Interviewer: How does a small helical protein grip a surface where short alanine side chains and greasy patches lie among charged groups? That is the problem at this site on 2-amino-4-hydroxy-6-hydroxymethyldihydropteridine diphosphokinase, a folate pathway enzyme from Actinomycetota.

The target sequence is: MTRAVIALGANLGNRAETIAAAIERLGATDGVDVVVVSELVENIAIRPDGPDDTHPSYLNGVAIVETTLPAAGLLAALHAIEDAHGRTRTERWGDRTLDLDLIVFGDLIEDGNLVIPHPRAHERSFVLVPWLSIDPDATIPGRGPVRDLPAAVPA

The starting minibinder, with 65 residues, is: MTLREFRKSVLRIVFKEKGLQTYEEVKDFLNKPETRKEVDELAKNLGVSKETIKELVDEMEREDQ

Designer: The site spans a target helix carrying A16, E17, A20, A21, I23 and E24, along with nearby strand and loop residues such as V37, L40 and L59. The binder meets it mainly through its first and third helices. Nothing here is measured in a lab: both structures and outcomes are computed. Each mutant is compared with the parent sequence, the best design so far.

Interviewer: In the binder's first helix, I13 rests against target A16, L40 and L59, and E17 forms a salt bridge with target R15. Would you expect I13F/E17D to help engagement?

Designer: No, it should hinder engagement. F13 meets the same residues and D17 keeps the bridge, so the contacts don't explain the loss. The bulkier ring or the shorter acid may fit less comfortably.

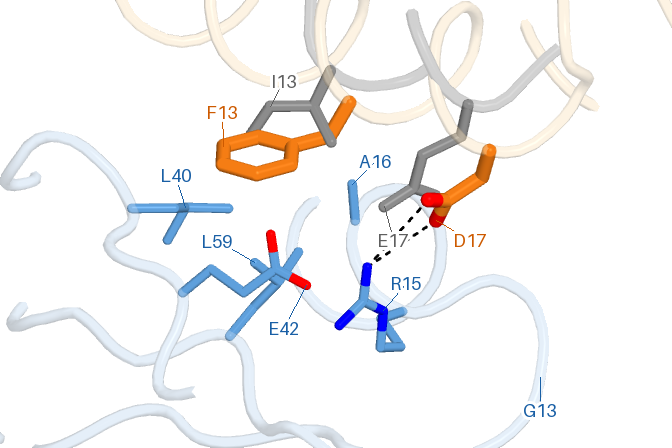
I13F/E17D near target R15, A16, L40 and L59, with old side chains gray, new ones orange and target residues blue. Here and below, any dashes link polar atoms that lie close in one sampled model; the discussion ignores those that don't recur across predictions.

Interviewer: Binder L3 grazes target I23 and E24, and E41 grazes target E17, while K50 and T52 have no lasting target contact. Assess whether L3I/E41S/K50A/T52E damages binding.

Designer: It doesn't; predicted binding improves, and this becomes the parent sequence. I3 also brushes target V34 and V37, S41 still grazes target E17, and the other two stay clear. Extra hydrophobic contact could help, as could removing an acid near another acid, but no single substitution can take the credit.

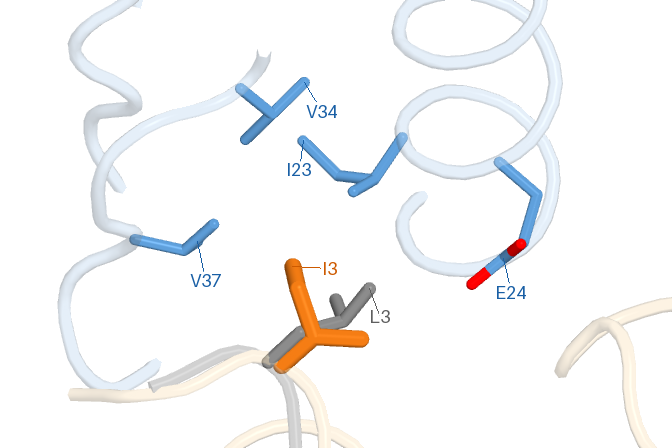
L3I beside target I23, E24, V34 and V37.

Interviewer: Binder F6 nestles against target A20, I23, V37 and L40. V10 covers target A16 and A20, I13 has its hydrophobic patch, and L42 leans on target E17. Is F6P/V10I/I13M/L42Q expected to keep, gain or lose binding?

Designer: Likely to lose a great deal, and no reliable bound arrangement emerges. Proline removes the ring and disrupts helical hydrogen bonding, making it a plausible culprit among the four.

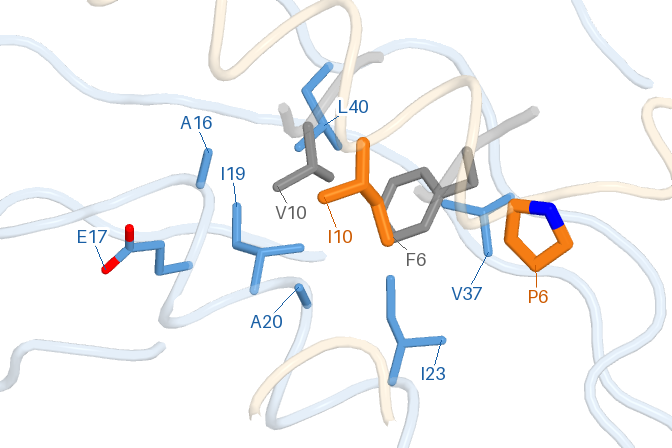
F6P/V10I with target A16, A20, I23, V37 and L40.

Interviewer: Binder I3 brushes target I23, E24, V34 and V37, R7 pairs with target E24, and E52 and R62 lie off the interface. Should I3L/R7K/E52K/R62E help?

Designer: No, predicted engagement seems about unchanged, so the parent sequence stays. L3 still brushes I23, V34 and V37, and K7 keeps the salt bridge. Similar chemistry appears to suffice in this combination.

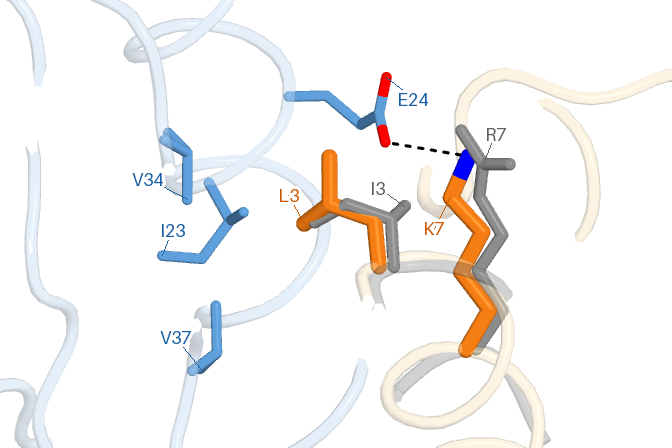
I3L/R7K near target I23, E24, V34 and V37.

Interviewer: Assess whether F6L alone damages binding, replacing the ring that meets target A20, I23, V37 and L40.

Designer: It does; predicted binding suffers severely, with no dependable placement on the target. Leucine is hydrophobic and suits helices, so those properties are apparently not enough. Phenylalanine's broad, flat ring probably fills this space in a way leucine cannot.

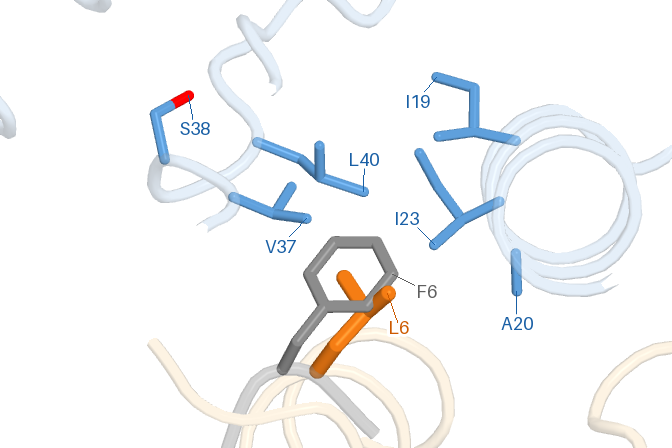
F6L among target I19, A20, I23, V37 and L40.

Interviewer: I3E replaces the binder side chain that lightly touches target I23, E24, V34 and V37. Is it expected to keep, gain or lose binding?

Designer: Likely to lose binding. E3 makes no persistent target contact. An acid probably suits neither the hydrophobic residues nor the negative charge of target E24.

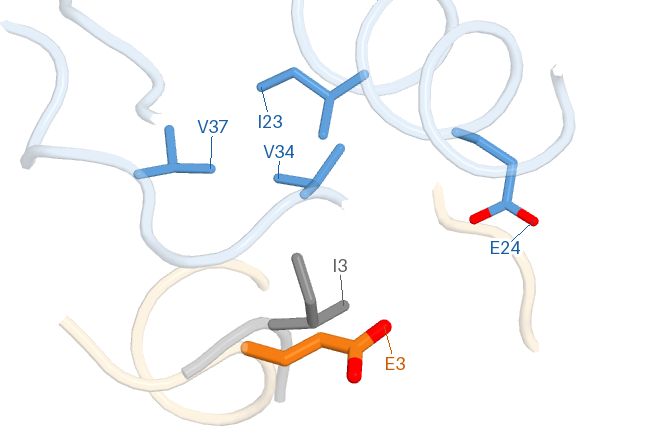
I3E near target I23, E24, V34 and V37.

Interviewer: Binder R7 bridges to target E24, and K32 sits in a loop without a regular target partner. Would you expect R7K/K32D to help?

Designer: No, it should hinder engagement. K7 retains the bridge and D32 stays clear, so the contacts offer no explanation. An earlier mutant tolerates R7K, which may point to the loop's charge reversal, though neither substitution is isolated.

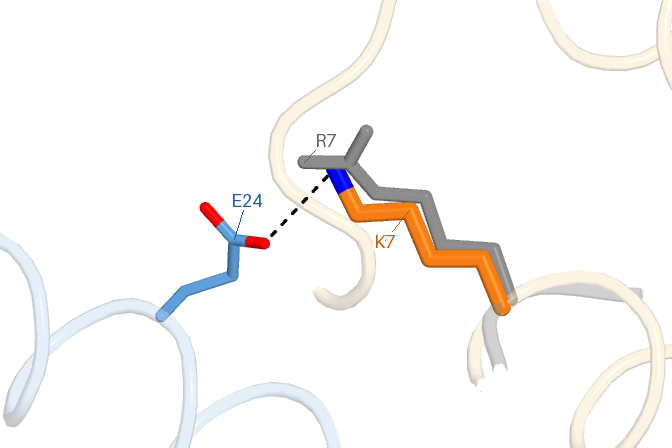
R7K beside target E24.

Interviewer: I53, in the binder's fourth helix, has no sustained contact with the target. Assess whether I53V damages binding.

Designer: It doesn't; predicted binding is about stable, and the parent sequence is retained. V53 also stays off the interface, where trimming one carbon apparently matters little.

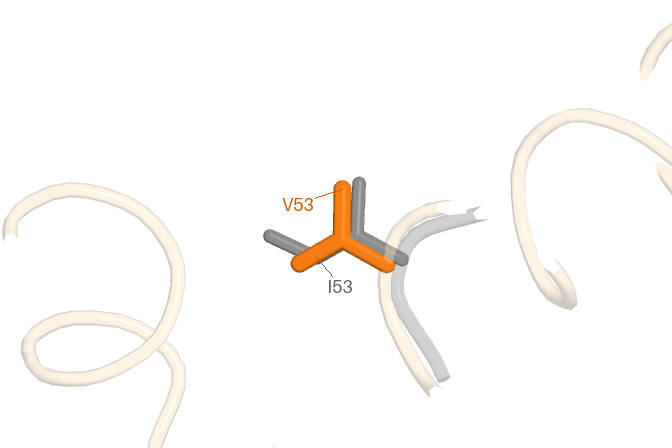
I53V, with no target residue close enough to draw.

Interviewer: Binder F6 contacts target A20, I23, V37 and L40, while I13 contacts target A16, L40 and L59. What is the forecast for F6W/I13T?

Designer: Likely to lose binding heavily, with no trustworthy complex predicted. Tryptophan may be too large for the space, and threonine brings a hydroxyl to a greasy patch. Either could be responsible.

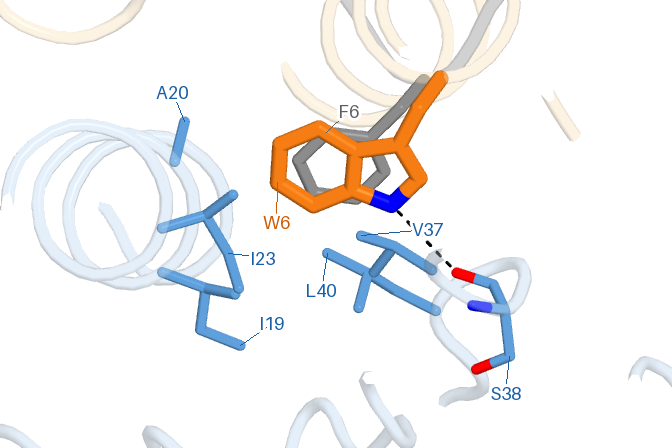
F6W with target I19, A20, I23, V37 and L40.

Interviewer: L46, in the binder's third helix, just reaches target A20 and E24. Would you expect L46W to help?

Designer: No, it should hinder engagement. W46 settles against A20, but neighboring binder N45 loses its hydrogen bond and packing with target E17, and its backbone hydrogen bond with target A21. The large ring seems to gain its contact by displacing its neighbor.

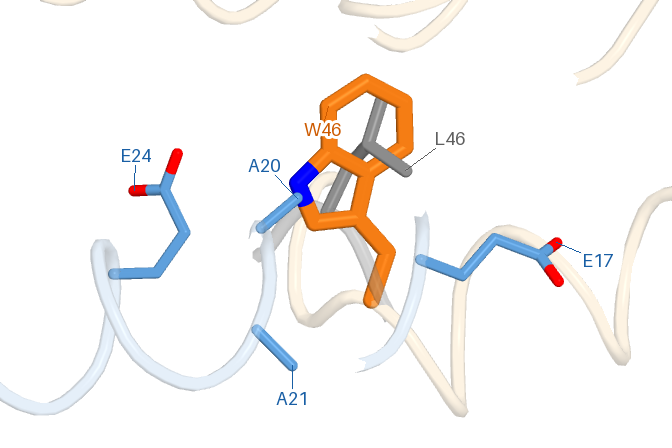
L46W near target E17, A20, A21 and E24, with the old binder laid onto the new pose.

Interviewer: Binder I3 skims the patch around target V34, V10 covers target A16 and A20, E17 pairs with target R15, and G47 grazes target E24. Assess whether I3V/V10T/E17P/G47D damages binding.

Designer: It does; predicted binding suffers badly, and the binder finds no convincing position. Proline removes the acid and may distort the helix, threonine adds polarity over the alanines, and aspartate could repel target E24. Their effects can't be separated.

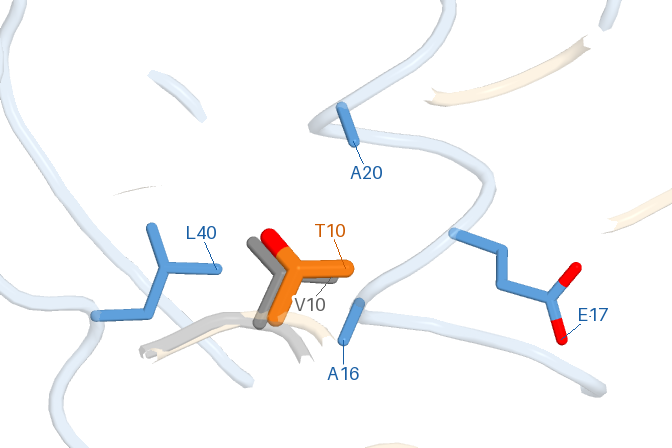
V10T near target A16, E17, A20 and L40, with the variant laid onto the earlier design's pose.

Interviewer: Binder R7 pairs with target E24. N45 lies against target E17 and A21, hydrogen bonding to the former and, backbone to backbone, to the latter. Is R7N/N45H expected to keep, gain or lose binding?

Designer: Likely to lose a lot. H45 preserves the asparagine's contacts, but the short, neutral N7 no longer engages the target. The missing salt bridge is the likelier cause, although histidine may contribute.

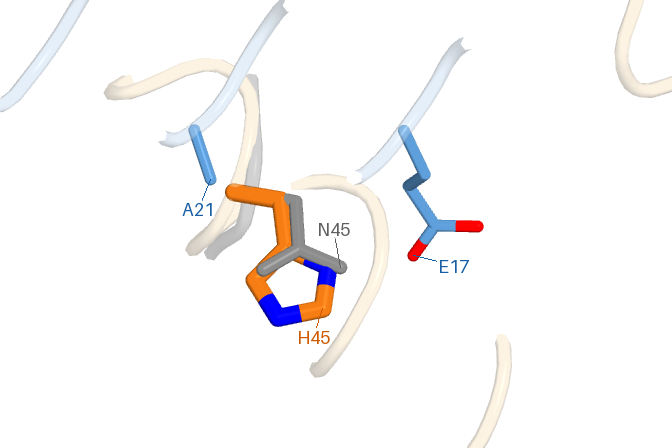
N45H beside target E17 and A21.

Interviewer: K37 and D40, in the binder's third helix, have no steady partners on the target. Would you expect K37R/D40E to help?

Designer: Yes, it should help, and this becomes the parent sequence. Neither new residue engages the target, so contacts don't account for the gain. Glutamate favors helices more than aspartate does, so a steadier binder helix is one possibility.

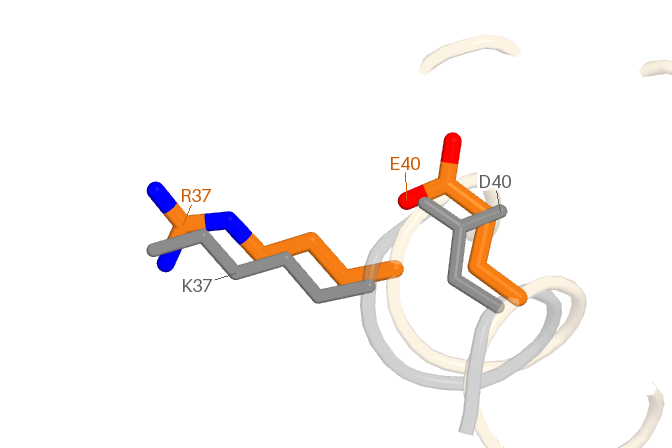
K37R/D40E, with no target residue close enough to draw.

Interviewer: Binder M1 touches target E39 and makes a backbone hydrogen bond with target V37. R7 and E17 bridge to target E24 and R15, and N45 holds target E17 and A21. Assess whether M1I/R7H/E17D/N45K damages binding.

Designer: It does; predicted binding suffers sharply. I1 keeps its contacts and adds target S38, D17 keeps its bridge, K45 trades the hydrogen bond to target E17 for a salt bridge, and binder L46 gains target A20. However, H7 loses target E24. That echoes R7N and may outweigh the additions, though the other substitutions could hurt too.

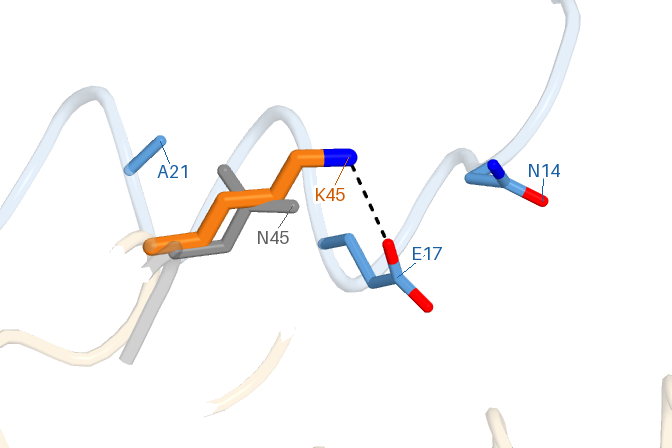
N45K near target N14, E17 and A21.

Interviewer: Binder R7 pairs with target E24, and L42 leans on target E17. Should R7K/L42F keep, gain or lose binding?

Designer: Likely to lose binding by a wide margin. K7 and F42 keep those partners and binder L46 gains target A20, but binder N45 no longer rests against target E17. The larger ring may crowd the third helix, though lysine could share the blame.

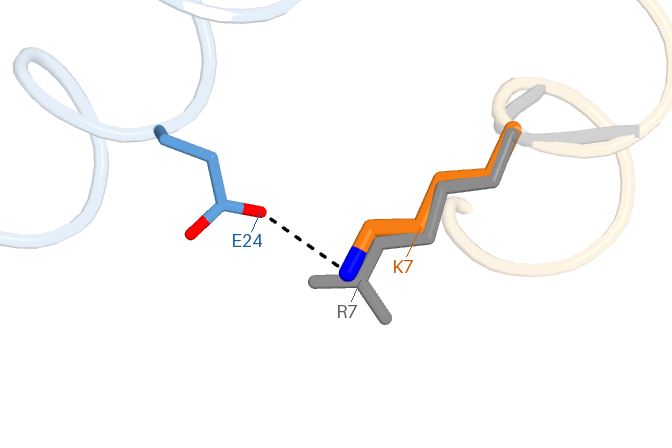
R7K with target E24.

Interviewer: Binder I3 now grazes target I23 and E24, F6 occupies its hydrophobic hollow, and R7 and E17 make their salt bridges. Would you expect I3L/F6L/R7K/E17Q to help?

Designer: No, it should greatly hinder engagement, and no credible docking is predicted. F6L does that alone in an earlier parent sequence, so it is probably enough here. Q17 also lacks the charge to pair with target R15.

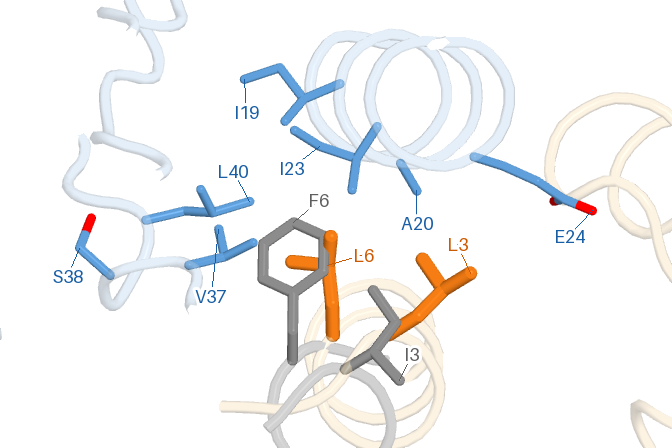
F6L/I3L near target A20, I23, E24, V37 and L40.

Interviewer: Binder M1 lies against target E39, with its backbone bonded to target V37. Assess whether M1F damages binding.

Designer: It does; predicted binding suffers greatly. F1 keeps the same contacts, which leaves the loss unexplained. A rigid ring may suit this edge less well than flexible methionine.

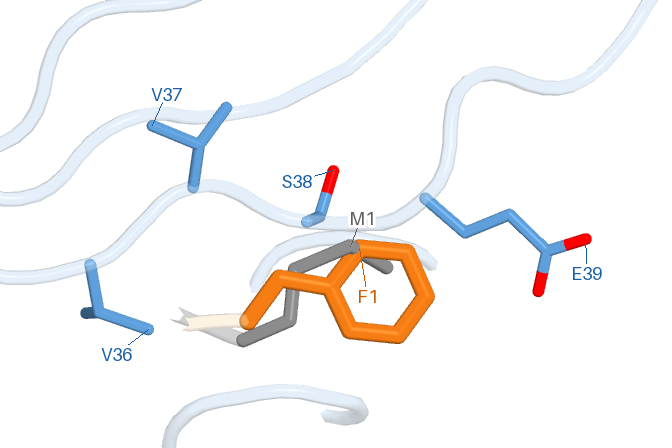
M1F alongside target V36, V37, S38 and E39.

Interviewer: T2, just before the binder's first helix, makes no lasting target contact. Is T2N expected to keep, gain or lose binding?

Designer: Likely to gain binding, and it becomes the parent sequence. N2 has no steady target contact either, though in this design binder I3 rests on target V34, and M1 also meets target S38. Asparagine can cap a helix, as can threonine, so it may subtly reposition the start of the chain.

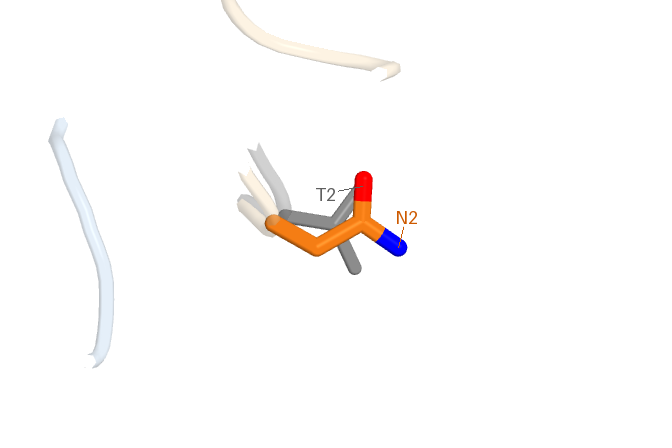
T2N, with no target residue close enough to draw.

Interviewer: Binder I3 rests on target V34, R7 pairs with target E24, and N45 holds target E17 and A21. The binder's own E24 is off the interface. Would you expect I3K/R7K/E24Q/N45K to help?

Designer: No, it should hinder engagement severely. K3 still meets V34, K7 keeps its bridge, and K45 swaps its hydrogen bond to target E17 for a salt bridge. The contacts don't explain the drop, although a charge at position 3 may be unwelcome, as I3E suggests.

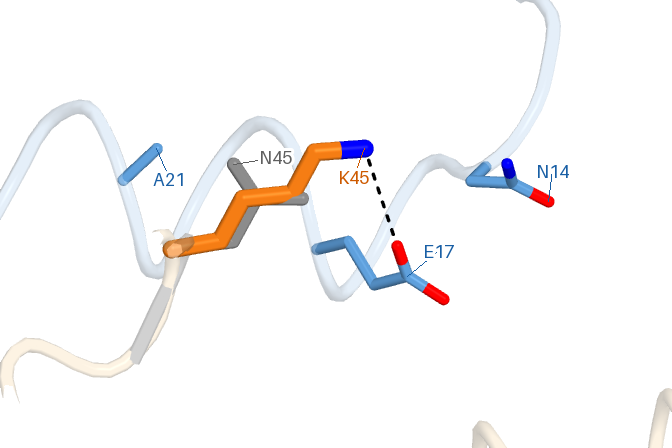
N45K beside target N14, E17 and A21.

Interviewer: Which design comes out best overall?

Designer: The one carrying T2N/L3I/K37R/D40E/E41S/K50A/T52E. It is predicted to bind far better than the start, with a confidently modelled interface.

Its sequence is: MNIREFRKSVLRIVFKEKGLQTYEEVKDFLNKPETRREVESLAKNLGVSAEEIKELVDEMEREDQ

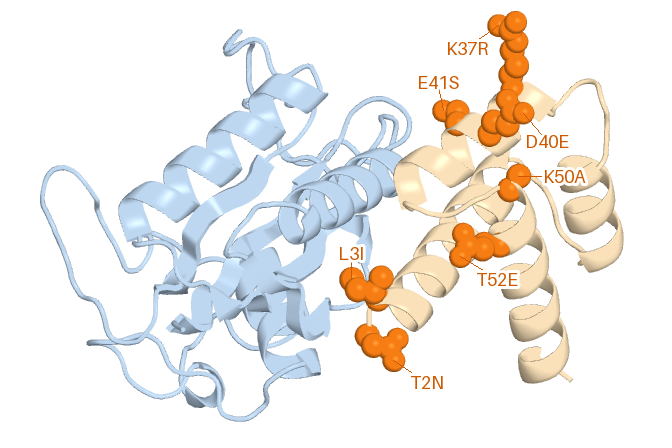
The final complex, with the target pale blue, the binder pale orange and side chains that differ from the start as orange spheres.

Interviewer: What does this target want from a binder?

Designer: The predictions favor a hydrophobic stripe along the first helix. Phenylalanine at binder position 6, against target A20, I23, V37 and L40, has the clearest support, since even leucine fares badly. V10 covers the target's alanines, I13 meets target L40 and L59, and an aliphatic residue at position 3 suits target V34. Flexible methionine is preferred over phenylalanine at position 1.

Around that stripe, they favor a long positive side chain at position 7 for target E24, with arginine the safer choice, and glutamate at 17 for target R15. Binder V14, L42 and N45 surround target E17, with N45 also bonding to the backbone of target A21. Many of these preferences rest on combined substitutions and remain tentative.

The predicted gains come from the rim and from positions off the interface, leaving the central residues intact. The things to avoid appear to be proline in the first helix, charge at position 3, loss of the positive charge at 7, and bulky rings at 42 or 46 that may unseat N45.